# Reshaping a minibinder against a clostridial DUF1934 protein

The surface covered by the binder ran along an exposed strand of the target, a DUF1934 domain-containing protein from Clostridia, and across a neighboring patch rich in aromatic and methionine side chains. The binder, a 93-residue miniprotein, paired its third strand with that edge and laid its first helix and the following loop against the patch.

Target sequence: MKEIMLKIVGKQYSGDEAEEQMEFVTEGQLYERNGATYLIYEESEFSGFPGCKTSLRLKDDSVRMKRIGRGAGYGMEMEFRKGQRFFGKYETPYGTMDMEVLTNRVENNLSPEGLGDISVDYHVSLEGMAEGRNELHIEVNEANSGK

Starting binder sequence: MSRRRRRDDNRRAIMRLFLLFIFFGFFGLFVEALDKMLKEDDSDDEVAFEIIREILAEMSDGPEVEVEDDDDSRTLVFRKKNFILRFTRRRRR

Predicted structure:
Amino acid sequence: MKEIMLKIVGKQYSGDEAEEQMEFVTEGQLYERNGATYLIYEESEFSGFPGCKTSLRLKDDSVRMKRIGRGAGYGMEMEFRKGQRFFGKYETPYGTMDMEVLTNRVENNLSPEGLGDISVDYHVSLEGMAEGRNELHIEVNEANSGK
Amino acid sequence: MSRRRRRDDNRRAIMRLFLLFIFFGFFGLFVEALDKMLKEDDSDDEVAFEIIREILAEMSDGPEVEVEDDDDSRTLVFRKKNFILRFTRRRRR
């Protein structure tokens, strides 16, 4: 298990231009098991779920995001794979929403040491509430990089 | 512009931002933002930005929310021991 710094940038598009973006820089951990790379970080105190962690599993051409809460009803799991339409539920203390993710592109540019970046381009919708096209970009650096 | 049209515009704006927040573990922030937006009758483009700023300011133990402006964009910077959150919104053009 290796200590890393994660820079996670989410961009929301309207047409060809990104109208909004969010950047989240946090400490995390990296390990490899059974041919997959795992990136793990603690969620912010603003998640509504104290003590939750997010796990990103990278294998082949897919990214699987899993949120682990402290109890039942806090889970979320989604998978990004080119051309895949993923159907799931987003669970919260306030209710559960149906979610659909259509992945346009997954790019995994991690080195054998697990450092580098990953990009995911996808369309997401929450039933009866919202839809959008987003790009998620994740940079993985050593914990003591100077950047 | 009618009140219903303004509320629909506000709902659309904040719900689009939620699609970014669900992957970063900021669902609580979004729920408060959504609740405030549904109670407002204002559809200004800056409404979502200001609501998020106010919520972040209320959740901190002090002034930990900074605003950075430049010609093309406006950024909220929220800083804690374990993480930095930067939310950038491009100026309309």

No binding was measured, and every structure and outcome here is a computed prediction. Each round placed one substitution in the current lead, the best design up to that point.

## The paired strand and the second helix

In the first round, F83P seemed to disfavor complex formation in the model, relative to the starting design. The binder's F83, in its third strand, had rested against target F24, T26, S44 and F46. The proline variant could not be placed reliably on the target, so its contacts were unknown. Proline lacks both an aromatic ring and a backbone amide hydrogen, and either loss could have mattered in a strand.

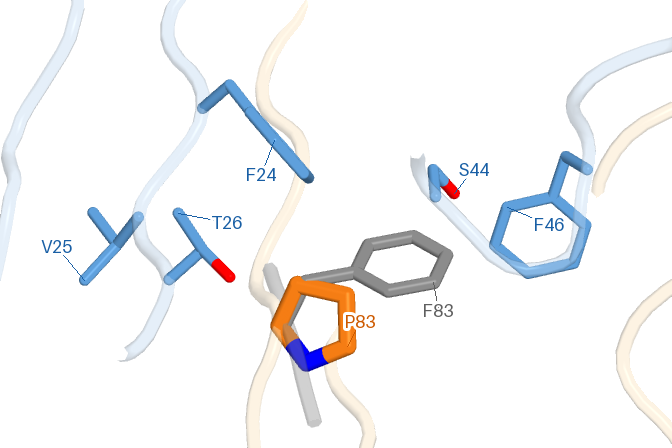
F83P beside target F24, T26, S44 and F46, with the old side chain gray, the new one orange and target residues blue. These views use one predicted model apiece and draw its polar contacts as dashes; the description keeps to bonds found in a majority of the models.

When F87Y was introduced further along that strand, predicted binding improved. The phenylalanine had only leaned on target E20, whereas the tyrosine formed a hydrogen bond with it. Adding a hydroxyl while keeping the ring probably suited this acidic neighbor, even though binder R90 lost a hydrogen bond to the backbone of target A18. This variant became the current lead.

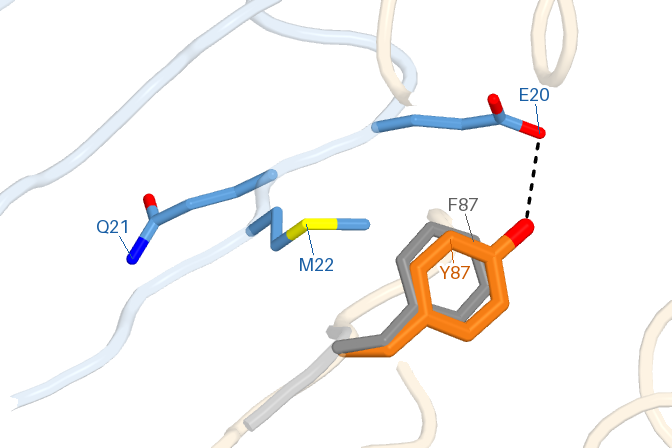
F87Y with target E20, Q21 and M22.

The L29M variant was predicted to bind about as tightly as the current lead. In the second helix, either residue made a backbone hydrogen bond with target F46. Methionine also touched F46 with its side chain, but this brought no evident benefit, and leucine stayed.

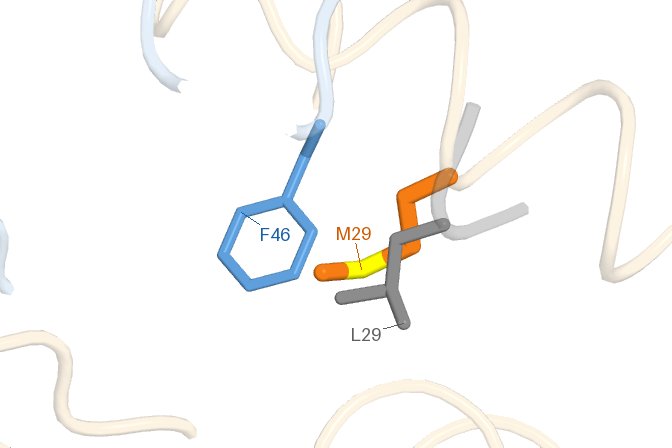
L29M next to target F46.

## The first helix

F23L, when placed in the current lead, shifted predicted binding favorably. The binder's F23 had pressed against target M78, Y122 and V124, while the smaller leucine only grazed its neighbors, including M65, M78 and Y122. Binder V31 also lost contact with target Y94. The contacts did not explain the gain, although the rigid ring may have been an awkward fit. F23L was carried forward.

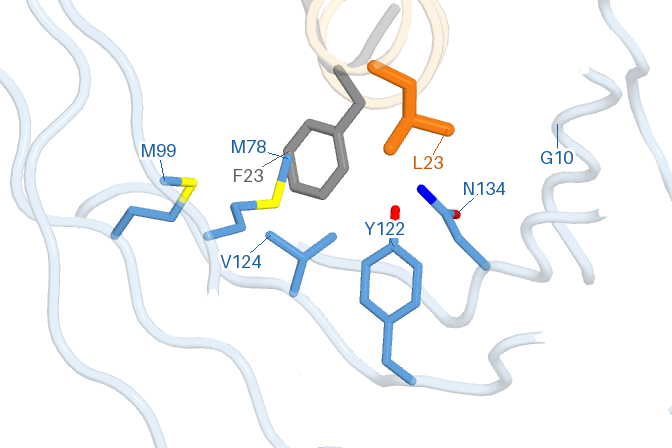
F23L among target G10, M78, M99, Y122, V124 and N134.

With M15Q engineered in, the binder was expected to be a tighter partner. Glutamine preserved the methionine's packing against target M129 and A130 and added a hydrogen bond to the M129 backbone, a plausible advantage of a polar tip on a side chain of similar length. The backbones of binder L23 and F24 also gained hydrogen bonds to target R67. The current lead now held F87Y, F23L and M15Q.

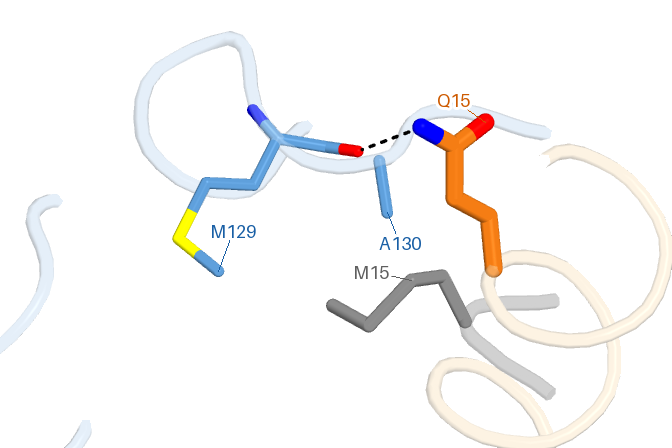
M15Q beside target M129 and A130.

Relative to that lead, F24E appeared to disfavor complex formation strongly in the prediction. The binder's F24 had nestled among target I8, V9, G10, M22 and F24. Glutamate left that site, forming a salt bridge with target R67 and a hydrogen bond with Y90 while approaching the like charge of E43. The new polar bonds apparently could not make up for a vacated hydrophobic pocket.

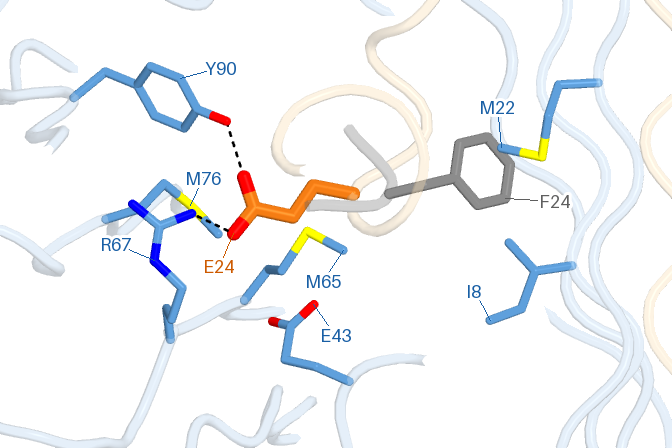
F24E with target I8, M22, E43, M65, R67, M76 and Y90.

When L20F was introduced, computed binding declined. Leucine had fitted against target G10, E20, Q21 and M22, and phenylalanine kept the last three but exchanged G10 for Q12. Binder Q15 lost its hydrogen bond, and R16 and L19 each lost a packing contact, suggesting that the larger ring had nudged the helix out of place.

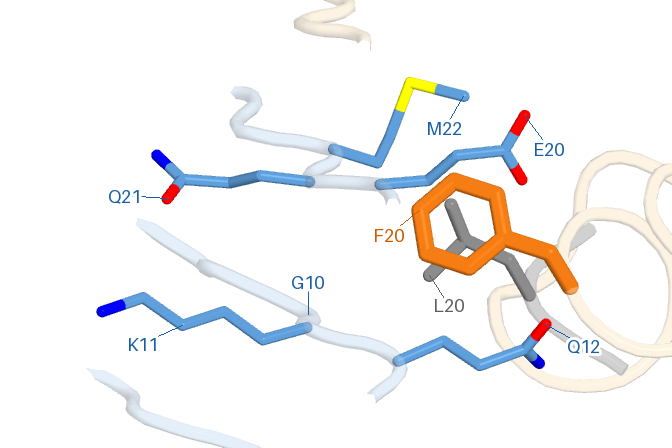
L20F near target G10, K11, Q12, E20, Q21 and M22.

## Around target E20

The Y87A variant was predicted to bind far less tightly than the current lead. Tyrosine had hydrogen-bonded to target E20 and covered both E20 and M22, but alanine retained only the M22 contact. Backbone hydrogen bonds from binder L23 and F24 to target R67, and from G28 to F46, disappeared too. The large side chain may therefore have helped seat the whole binder.

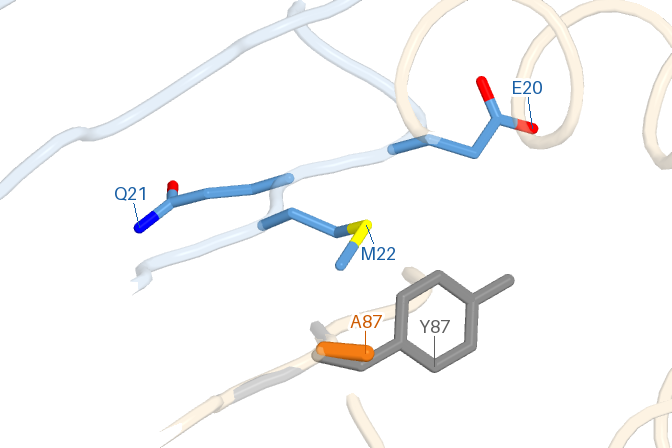
Y87A with target E20, Q21 and M22.

L17E, placed in the first helix, shifted modelled binding unfavorably. Leucine had made only glancing contact with target E20, and glutamate similarly brushed E20 and Q12. Nearby, binder Q15 lost its hydrogen bond to target M129 and its contact with A130. A negative charge near E20 may have been unwelcome, though such faint contacts left the cause uncertain.

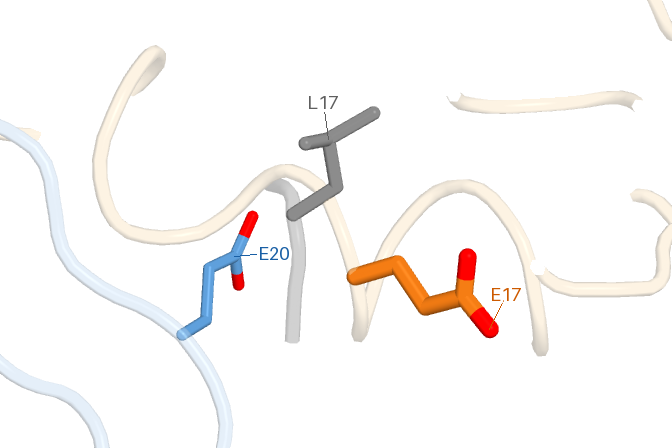
L17E near target E20.

## The end of the first helix and the turn beyond it

With I22H engineered in, the binder was expected to be an essentially unchanged partner. Isoleucine had lain against target Y90 and L126, and histidine kept Y90 while trading L126 for M78. The site seemed to tolerate a more polar ring without rewarding it, so isoleucine remained.

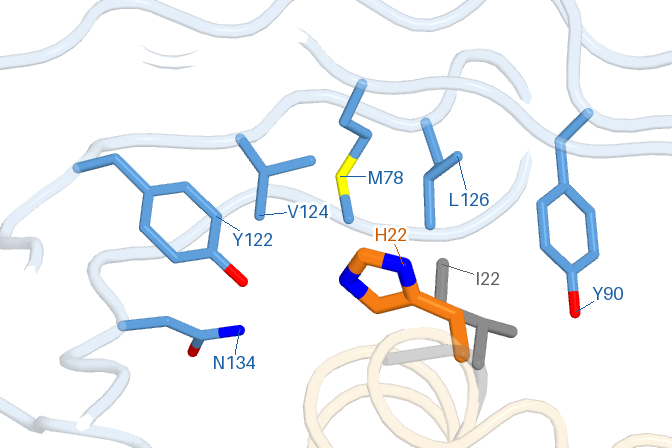
I22H among target M78, Y90, Y122, V124, L126 and N134.

Compared with the current lead, G28Y seemed to disfavor the modelled complex. Near the start of the second helix, glycine had made backbone hydrogen bonds with target F46 and S47. Tyrosine added packing against F46 but kept only the F46 bond. Close backbone approach was probably worth more here than extra side-chain surface.

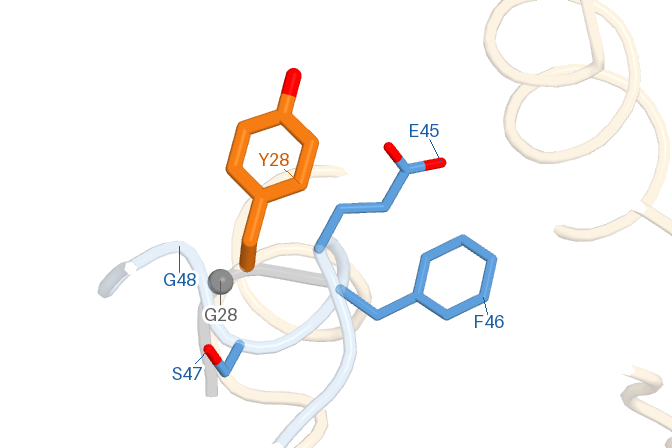
G28Y beside target E45, F46, S47 and G48.

When G25K was introduced into the loop between the helices, predicted binding fell sharply. The glycine backbone had hydrogen-bonded to target Y74. With lysine, the binder adopted a different pose, in which this backbone bonded to target Q12 instead. The original turn likely depended on glycine's small size or its freedom to adopt unusual backbone angles.

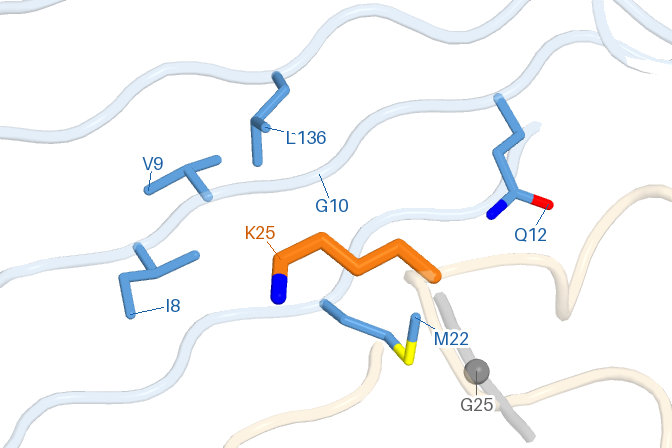
G25K, with the old binder laid onto the new pose, near target I8, V9, G10, Q12, M22 and L136.

## The strand edge and the helix beside target Y90

The I84V variant was computed to bind about as tightly as the current lead and was not retained. Both residues paired with target V25 through the backbone. Valine, like isoleucine, is branched near the backbone and suits a strand, which may be why shortening the side chain mattered little.

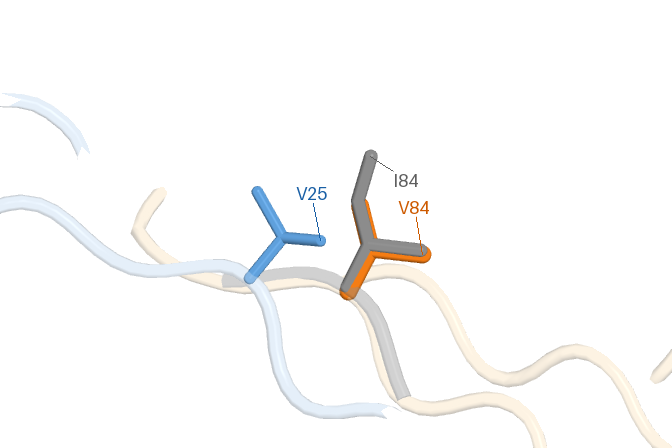
I84V opposite target V25.

Y87S, when placed in the current lead, shifted predicted binding very unfavorably. Where tyrosine had bonded to target E20 and packed against E20 and M22, the serine variant yielded no dependable pose. Together with the alanine result, this suggested that a hydroxyl alone was insufficient without the ring's bulk and reach.

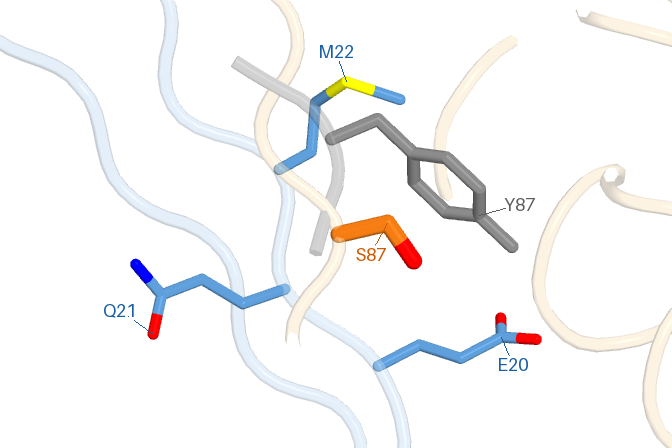
Y87S, laid onto the earlier design's pose, with target E20, Q21 and M22.

With I22M engineered into the first helix, the binder was expected to be a tighter partner. Methionine kept the isoleucine's contacts with target Y90 and L126, and its backbone gained hydrogen bonds to target R67 and Y90. Binder F27 picked up target F49, while binder F24 lost its bond to R67 and L19 its contact with V124. Unlike isoleucine or histidine, a flexible, unbranched side chain may have let the helix end settle more comfortably. I22M joined the current lead.

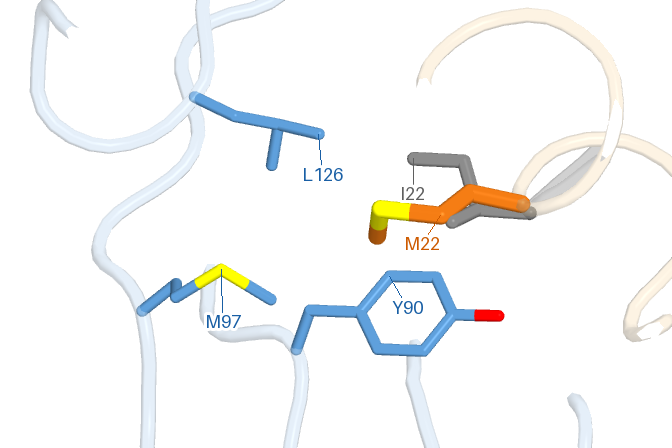
I22M against target Y90, M97 and L126.

## Along the third strand and into the tail

Relative to the current lead, F83W appeared to disfavor complex formation strongly in the model. Tryptophan retained the phenylalanine's contacts with target F24, T26 and F46, lost S44 and added a hydrogen bond to E45. Elsewhere, binder M22 and G25 lost their backbone bonds to target Y90 and Y74. The larger ring may have distorted the fit. Since proline had also fared worse, phenylalanine seemed well matched to this site in both size and shape.

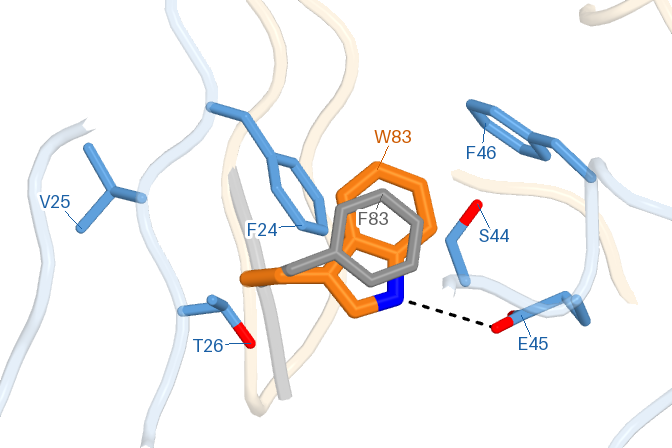
F83W with target F24, V25, T26, S44, E45 and F46.

When I84T was introduced, computed binding held steady, and isoleucine was kept. The backbone pairing with target V25 persisted, as it had with valine. This position apparently contributed through its main chain and accepted a polar branched residue as readily as a nonpolar one.

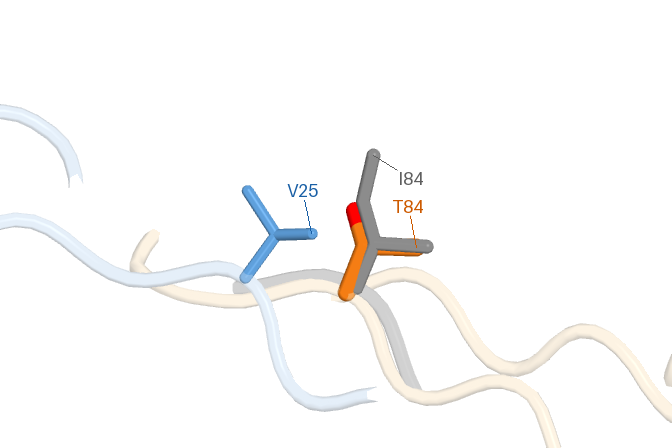
I84T opposite target V25.

The R92H variant was predicted to bind about as tightly as the current lead. Arginine in the binder's tail had no persistent target contact, whereas histidine hydrogen-bonded to target E19. A bond at a presumably mobile, exposed chain end may have been worth little, and the substitution was not adopted.

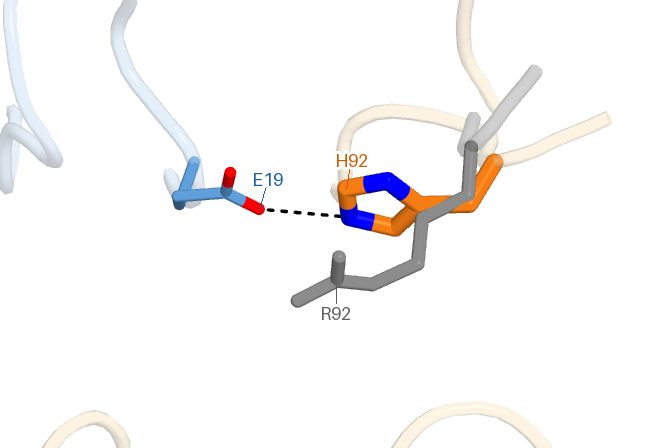
R92H near target E19.

## What the predictions favor for this target

The best design combined M15Q, I22M, F23L and F87Y. It was predicted to bind far better than the starting design, with a confidently modelled interface.

Final binder sequence: MSRRRRRDDNRRAIQRLFLLFMLFGFFGLFVEALDKMLKEDDSDDEVAFEIIREILAEMSDGPEVEVEDDDDSRTLVFRKKNFILRYTRRRRR

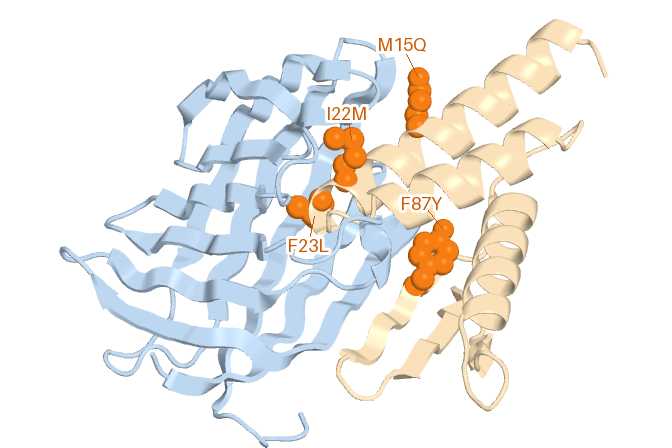
The whole final complex, with the target pale blue, the binder pale orange and side chains that differ from the start as orange spheres.

The predictions favor a binder that pairs its backbone with the target strand from E19 to V25 and supports that pairing with two aromatic side chains. Binder position 83 prefers phenylalanine against target F24, T26 and F46, and position 87 prefers tyrosine, which covers target M22 and bonds to E20. Position 84 accepts isoleucine, valine or threonine.

In the binder's first helix, they favor phenylalanine at 24 for the pocket around target I8 and M22, leucine over phenylalanine at 20 and 23, methionine at 22 against target Y90 and L126, and glutamine at 15 to reach the backbone of target M129. Glycines at binder positions 25 and 28 appear to let the backbone approach target Y74, F46 and S47.

The predictions argue against glutamate at binder positions 17 and 24, small residues at 87, proline or tryptophan at 83, and large side chains replacing either glycine. They also give little reason to pursue an extra contact for its own sake, especially one that costs the existing hydrophobic packing or backbone hydrogen bonds.